Q: The target is the Oligopeptidase A N-terminal domain-containing protein from Leptospira, possibly just one domain of it: MLPEFKTDDPEGTKNSILKKIKKIREELPILLGKKERTYDRVIRPLNDLVQEMQIEFTVLAHLNSVKNSEQIQALYTEVLPEITAFYSDLGQNEELNLVYQEILKNENDT

The starting binder is a nanobody: QVQLVESGGGLVQAGGSLRLSCAASGSISNAEFVGWYRQAPGKQRELVAAIVFRPGTDYADSVKGRFTLSRDNAKNTVYLQMNSLKPEDTAVYYCNVFRGGPYWGQGTQVTVSS

Folding the sequences together gives this model.
Amino acid sequence: MLPEFKTDDPEGTKNSILKKIKKIREELPILLGKKERTYDRVIRPLNDLVQEMQIEFTVLAHLNSVKNSEQIQALYTEVLPEITAFYSDLGQNEELNLVYQEILKNENDT
Amino acid sequence: QVQLVESGGGLVQAGGSLRLSCAASGSISNAEFVGWYRQAPGKQRELVAAIVFRPGTDYADSVKGRFTLSRDNAKNTVYLQMNSLKPEDTAVYYCNVFRGGPYWGQGTQVTVSS
Repeated sequence: MLPEFKTDDPEGTKNSILKKIKKIREELPILLGKKERTYDRVIRPLNDLVQEMQIEFTVLAHLNSVKNSEQIQALYTEVLPEITAFYSDLGQNEELNLVYQEILKNENDT
Repeated sequence: QVQLVESGGGLVQAGGSLRLSCAASGSISNAEFVGWYRQAPGKQRELVAAIVFRPGTDYADSVKGRFTLSRDNAKNTVYLQMNSLKPEDTAVYYCNVFRGGPYWGQGTQVTVSS
């Protein structure tokens, strides 16, 4: 069963998404600072954290598409740029790119 | 695993149009993030346009209304339609896909002459 979502509290949903982004940003350098940077030590924990944020953003995006009130639209408009910036920062993170490239190289060689 | 190859760059006069393509070697239908970046000489790479979770399209203020990001999942291709081009749009344009991890193309040059 998925966690209960607060569909009647879109402001709370926005705040929760932003807190999850902040937590991921704080955790990423810790994950990348591990002595052995394997899939299970870096990528899997990162993806788990990102998935928690993705689930909540999907709820907000869905509410925006079906209710489309001025309040929900404003909240969606506030959150979307933060999600975009977050993924842009992940994509450009040099250490994360190196870890991911090494994992992909090993899969191709085996 | 996904390899990305950009194409469609070139020389165009101000006010003209170009359509950039980013061909992916595998499926991009489930990508969390699909975006185009550009980097002009002496400047940092900047995000130009992005699709986040299919319906969330975001554009840099400098290109809103002029650039349109789209994708064709059947062809595993991402497009950037660039209209009303200006000399300040001159840059190397890079395609980026995030699908459980980051993937980058090698870039395509766009040059806009006055």

Where do they meet?

A: On a helical face of the target. The binder's CDR1 and CDR2 loops gather around target Thr84 and Tyr87, while CDR3 reaches target Gly91 and Tyr100. Numbering is sequential along each chain. All structures and outcomes here are computed predictions, not measurements.

Q: What do the binder mutations p.Phe53Leu and p.Asp58Gly do to the strength of the complex?

A: Nothing notable is predicted, so the starting design remains the current lead. In CDR2, Leu53 keeps the ring's contacts with target Gln54, Phe57 and Tyr87. Gly58 gives up a hydrogen bond to target Thr84, without evident cost in this pairing.

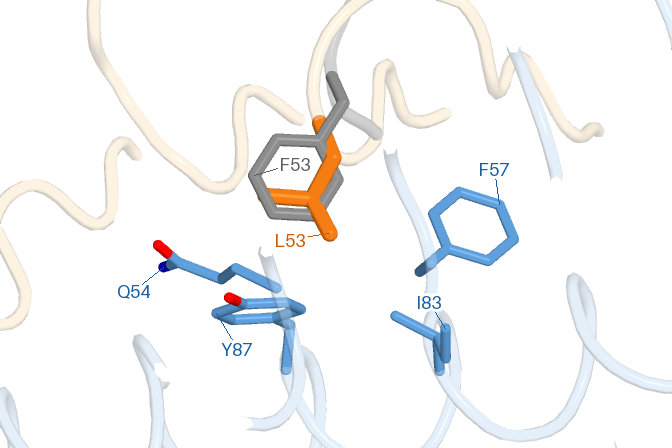
p.Phe53Leu beside target Gln54, Phe57, Ile83 and Tyr87, with the old side chain gray, the new one orange and target residues blue. In every panel, a dashed line is a polar contact in that particular model; the text follows the consensus of the predictions, so the two can differ.

Q: Rate p.Phe53Ile with p.Gly56Tyr as positive, negative or null for affinity.

A: Positive, by prediction, and both are kept. Ile53 holds the same contacts. Gly56 only grazes target Tyr76 and Leu80, whereas Tyr56 lies against target Phe57, Ala61 and Tyr76. That added hydrophobic cover may outweigh binder Glu32 losing its hydrogen bond to target Gln54, though neither mutation is tested alone.

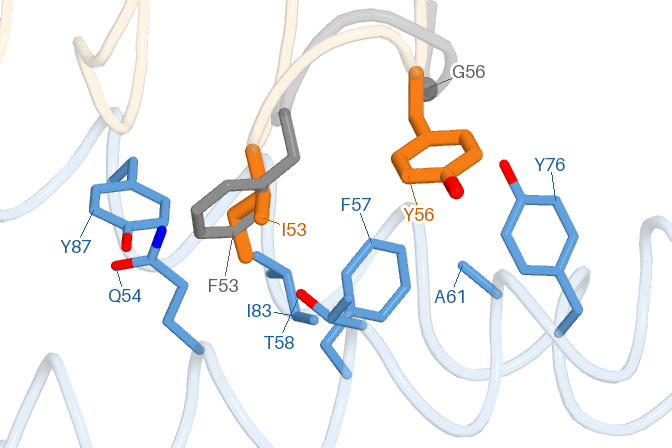
p.Phe53Ile and p.Gly56Tyr near target Phe57, Ala61 and Tyr76.

Q: Is p.Glu32Gln with p.Gly101Tyr a favourable change?

A: No, strongly unfavourable in the prediction, with no reliable binding pose. In the current lead, CDR1's Glu32 rests against target Tyr87 and CDR3's Gly101 brushes target Tyr100. Lost charge or added bulk could be responsible.

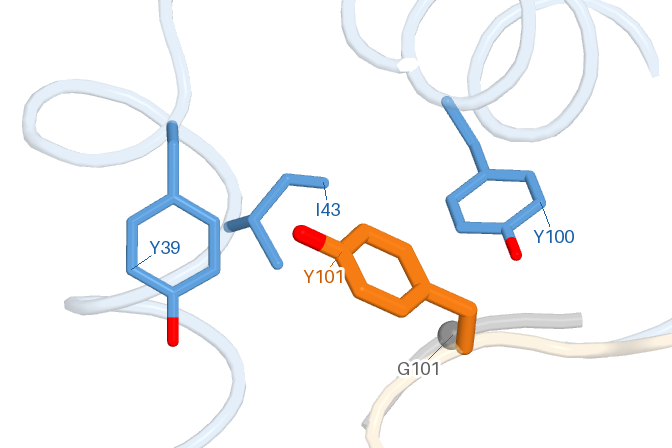
p.Gly101Tyr near target Tyr39, Ile43 and Tyr100.

Q: True or false: p.Val52Ala with p.Asp58Tyr strengthens binding.

A: False; predicted binding gets far weaker, and the pose is uncertain. Binder Val52 normally nestles against target Ile83, Thr84 and Tyr87, while Asp58 touches target Leu80 and hydrogen-bonds to Thr84. Shrinking one and enlarging the other may spoil that shared patch.

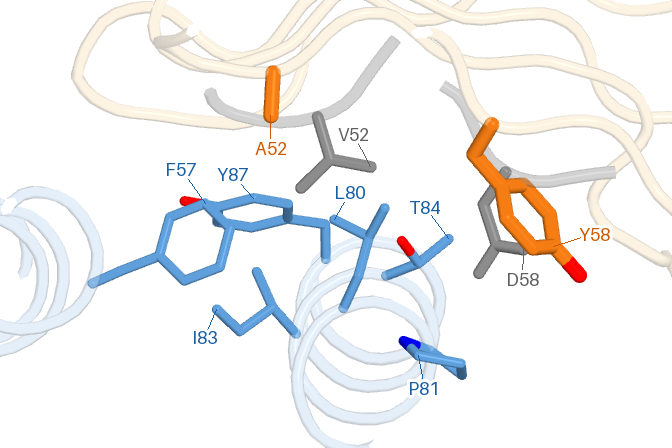
p.Val52Ala and p.Asp58Tyr around target Leu80, Ile83, Thr84 and Tyr87.

Q: Were the binder to carry p.Val52Ile and p.Gly100Asn, how would it fare?

A: Worse than the current lead, as modelled. Ile52 keeps valine's partners. In CDR3, Gly100's backbone hydrogen bond to target Asn47 disappears, and Asn100 only skims target Ile43, Asn47 and Tyr100. That loss, or a tighter fit at 52, may explain it.

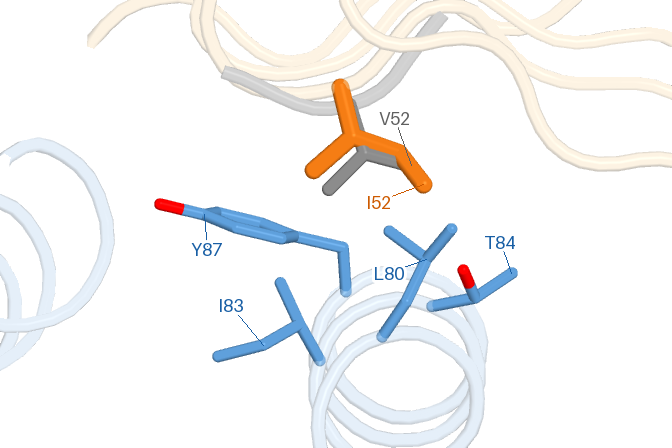
p.Val52Ile beside target Leu80, Ile83, Thr84 and Tyr87.

Q: What do p.Phe33Gly and p.Tyr103Phe do to the complex?

A: They are predicted to weaken it greatly, leaving no dependable pose. Glycine removes the CDR1 ring that lies against target Thr84 and Tyr87. Phe103 lacks the hydroxyl that presumably makes CDR3's hydrogen bond to target Tyr100. Either loss could matter.

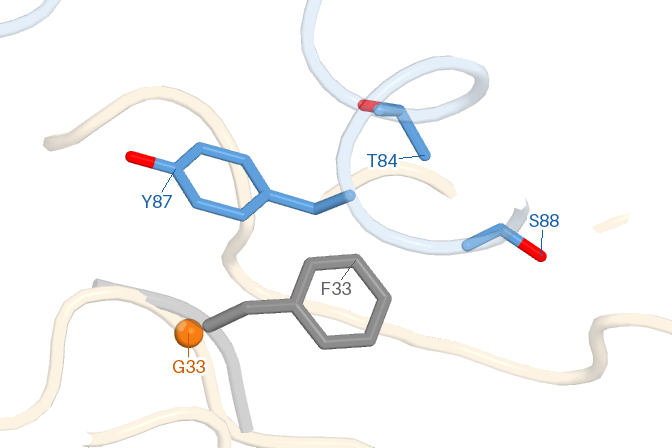
p.Phe33Gly, overlaid on the earlier pose, with target Thr84, Tyr87 and Ser88.

Q: How do p.Phe98Leu and p.Pro102Ala rate for affinity?

A: Positive in the prediction, and both join the current lead. In CDR3, Leu98 keeps target Tyr87 and trades Leu90 for Gly91. Ala102 keeps target Gly91 but drops proline's contacts with Leu96, Asn97 and Tyr100. Binder Phe33 shifts from target Thr84 to Ser88, and framework Tyr37 loses packing against target Ser88 and Gln92. These thinner contacts do not explain the gain.

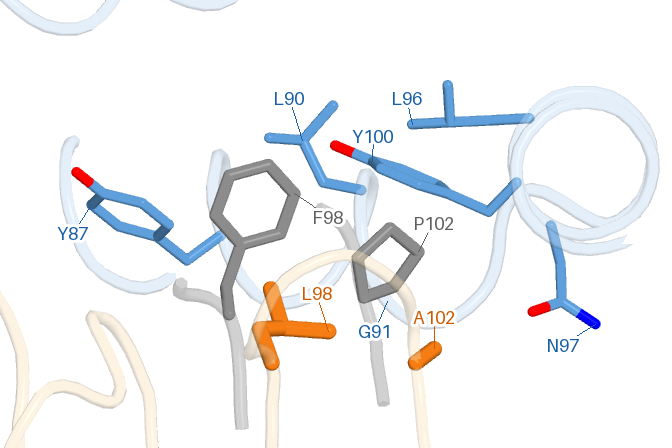
p.Phe98Leu and p.Pro102Ala near target Tyr87, Leu90, Gly91 and Asn97.

Q: Could you say whether p.Pro55Phe with p.Arg99Ile is favourable?

A: Yes, it is predicted to be favourable, and both are carried forward. Neither CDR2's position 55 nor CDR3's position 99 steadily touches the target, before or after. Binder Leu98 gains contact with target Leu90, so the effect may come indirectly through loop shape.

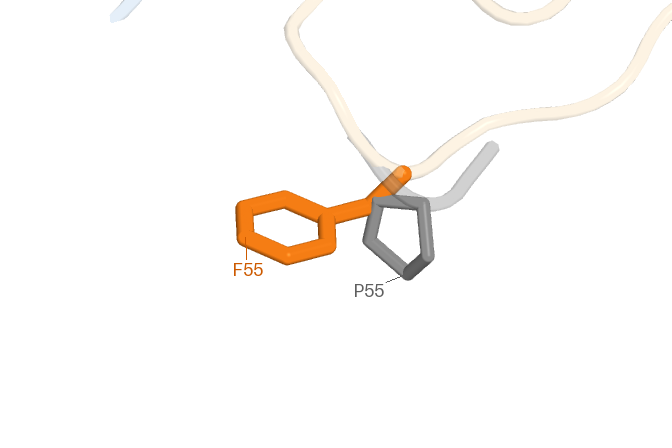
p.Pro55Phe, with no target residue close enough to draw.

Q: True or false: p.Phe33Ile with p.Asp58Glu strengthens binding.

A: False; modelled binding is far weaker, with no trustworthy placement. Isoleucine replaces the flat ring against target Tyr87 and Ser88. Glutamate keeps the charge but is longer, which may misalign the hydrogen bond to target Thr84.

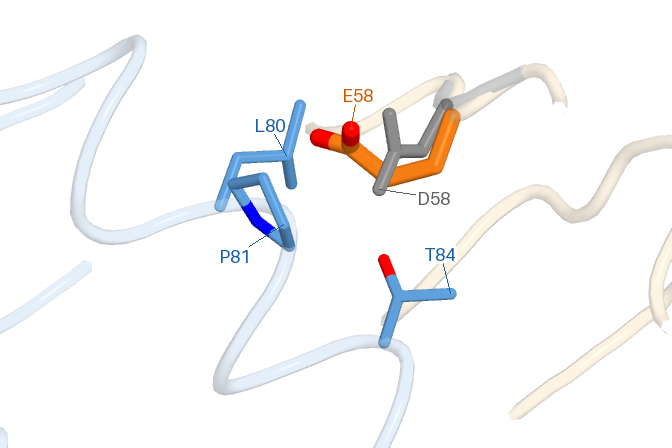
p.Asp58Glu, overlaid on the earlier pose, with target Leu80, Pro81 and Thr84.

Q: How would a mutant carrying p.Thr57Ile and p.Asp58Thr fare?

A: Far worse than the current lead, by prediction, and without a clear pose. Binder Thr57 merely grazes target Leu80, while Asp58 lies against it and bonds to Thr84. Neighbouring branched replacements may disturb this stretch of CDR2.

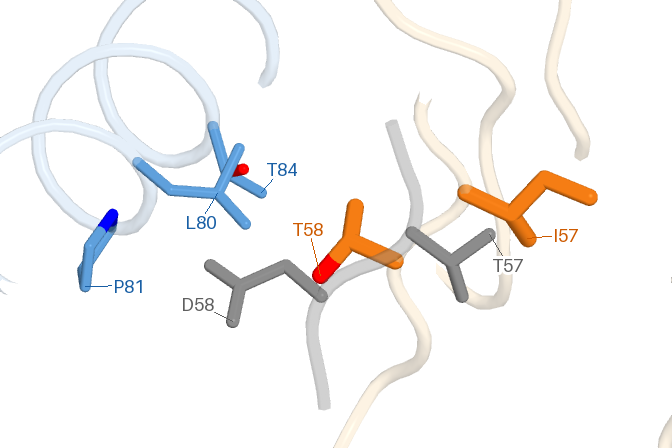
p.Thr57Ile and p.Asp58Thr near target Leu80, Pro81 and Thr84.

Q: What do p.Phe33Asn and p.Asp58Asn do to binding strength?

A: They weaken it sharply in the prediction, and the pose is unresolved. Asn33 puts a small polar group where a ring meets target Tyr87. Asn58 keeps aspartate's size beside target Thr84 but loses its charge. Their effects cannot be separated.

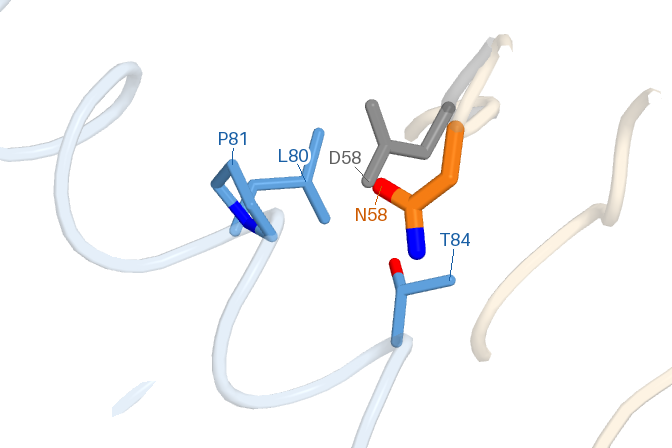
p.Asp58Asn, overlaid on the earlier pose, with target Leu80, Pro81 and Thr84.

Q: Rate p.Glu32Thr with p.Gly100Ala for affinity.

A: Null, as predicted, so neither is kept. Thr32 still touches target Tyr87 but lacks the hydrogen bond to target Gln54, which Glu32 makes again in the current lead. Binder Ala100 meets target Tyr100 more fully than glycine does. The changes may cancel, or both may be minor.

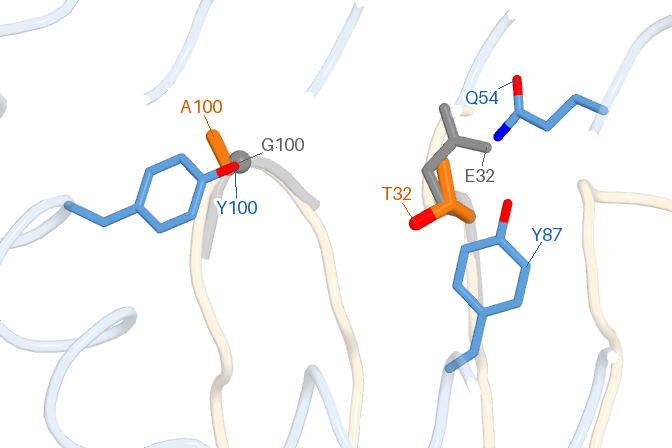
p.Glu32Thr and p.Gly100Ala with target Gln54, Tyr87 and Tyr100.

Q: Is p.Phe33Asn with p.Gly100Met favourable?

A: No, it is predicted to be highly unfavourable, with no credible pose. The ring against target Tyr87 and Ser88 is again missing, and methionine adds a long chain where glycine just brushes target Tyr100. Either could be the cause.

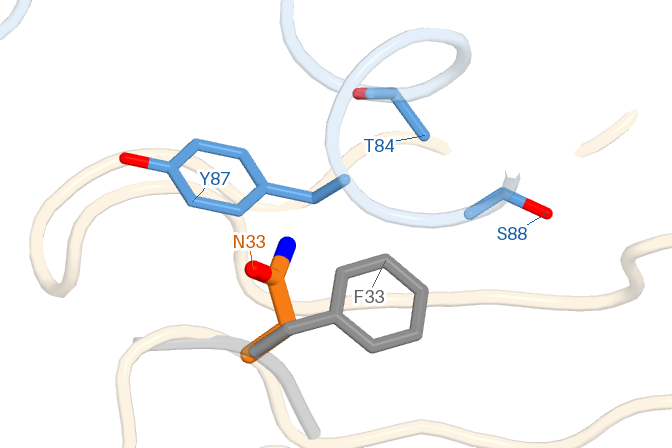
p.Phe33Asn, overlaid on the earlier pose, with target Thr84, Tyr87 and Ser88.

Q: True or false: p.Val52Tyr with p.Gly101Ile strengthens binding.

A: False; computed binding is much weaker, and no pose is convincing. Tyrosine may be too large for valine's niche among target Ile83, Thr84 and Tyr87. Isoleucine may crowd the spot where Gly101 skims target Asn97 and Tyr100, or restrict the loop.

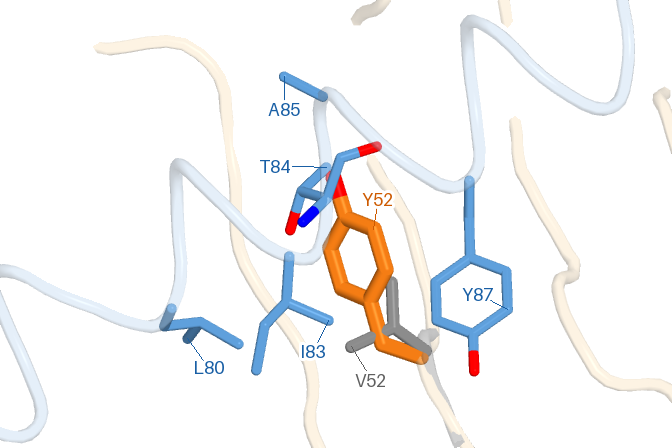
p.Val52Tyr, overlaid on the earlier pose, near target Ile83, Thr84 and Tyr87.

Q: With p.Asp58Thr and p.Ala102His, how would the binder compare?

A: It is predicted to be far worse than the current lead. Thr58 touches target Thr84 but loses the hydrogen bond and the Leu80 contact. His102 gives up a backbone bond to target Asn97, instead bonding to Leu90's backbone and touching Leu90, Gly91 and Tyr100. Three other links vanish: binder Glu32 to target Tyr87, binder Val52 to target Ile83, and framework Arg45's hydrogen bond to target Gln92. The local gains apparently cannot compensate.

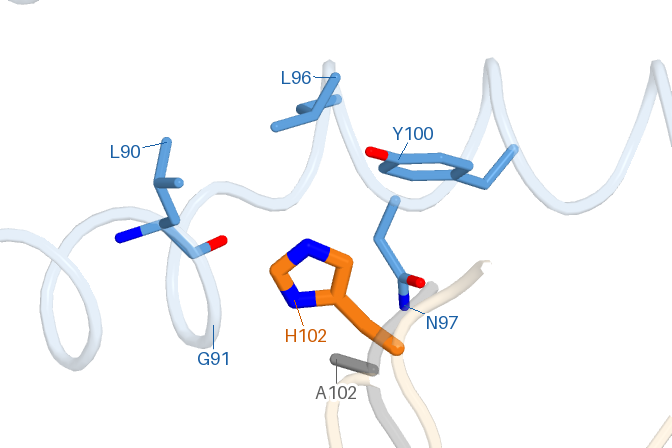
p.Ala102His near target Leu90, Gly91, Asn97 and Tyr100.

Q: What do p.Ile53Leu and p.Asp58Asn do to the complex?

A: They weaken it greatly in the prediction, leaving the placement in doubt. Ile53 fits against target Gln54, Phe57, Ile83 and Tyr87. Since leucine is tolerated there in an earlier mutant, suspicion leans toward Asn58 upsetting the bond to target Thr84, without proof.

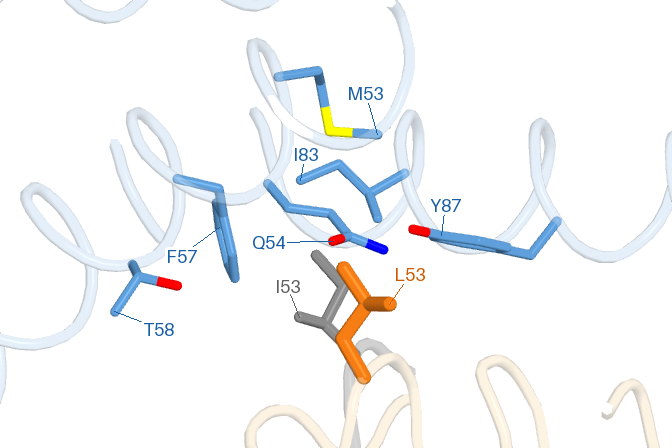
p.Ile53Leu, overlaid on the earlier pose, near target Gln54, Phe57, Ile83 and Tyr87.

Q: Which design is best overall?

A: The one carrying p.Phe53Ile, p.Pro55Phe, p.Gly56Tyr, p.Phe98Leu, p.Arg99Ile and p.Pro102Ala. It is predicted to bind far better than the start, with a confidently modelled interface: QVQLVESGGGLVQAGGSLRLSCAASGSISNAEFVGWYRQAPGKQRELVAAIVIRFYTDYADSVKGRFTLSRDNAKNTVYLQMNSLKPEDTAVYYCNVLIGGAYWGQGTQVTVSS

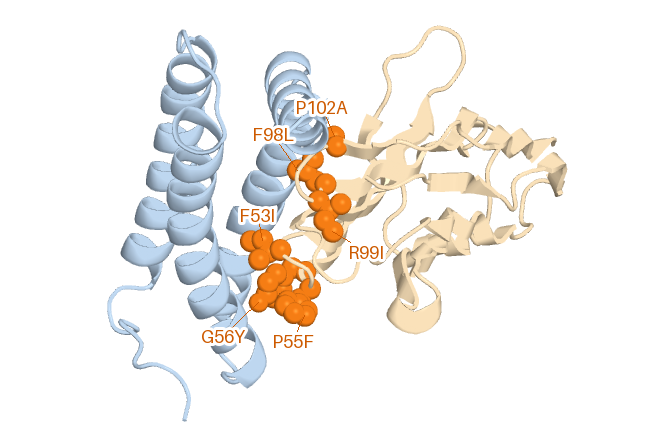
The whole final complex, with the target pale blue, the binder pale orange and side chains that differ from the start as orange spheres.

Q: What does this target want from a binder?

A: The predictions favour hydrophobic cover around target Tyr87 and Phe57, supplied by an aromatic Phe33, a compact Val52, an aliphatic Ile53 and a Tyr56 ring that reaches target Ala61. In CDR3, they favour the modest Leu98 and Ala102 against target Leu90 and Gly91, with Phe55 and Ile99 as a pair away from the contact surface.

Hydrogen bonds border this core: binder Asp58 to target Thr84, framework Tyr37 and Arg45 to target Ser88 and Gln92, and Ala102's backbone to target Asn97. The bond from binder Glu32 to target Gln54 looks dispensable.

The predictions argue against replacing binder Phe33, resizing Val52, or putting anything large at 100 or 101. Asp58 is safest retained, since only an early mutant with glycine there holds level. Every mutation comes paired with another, so these preferences remain inferences.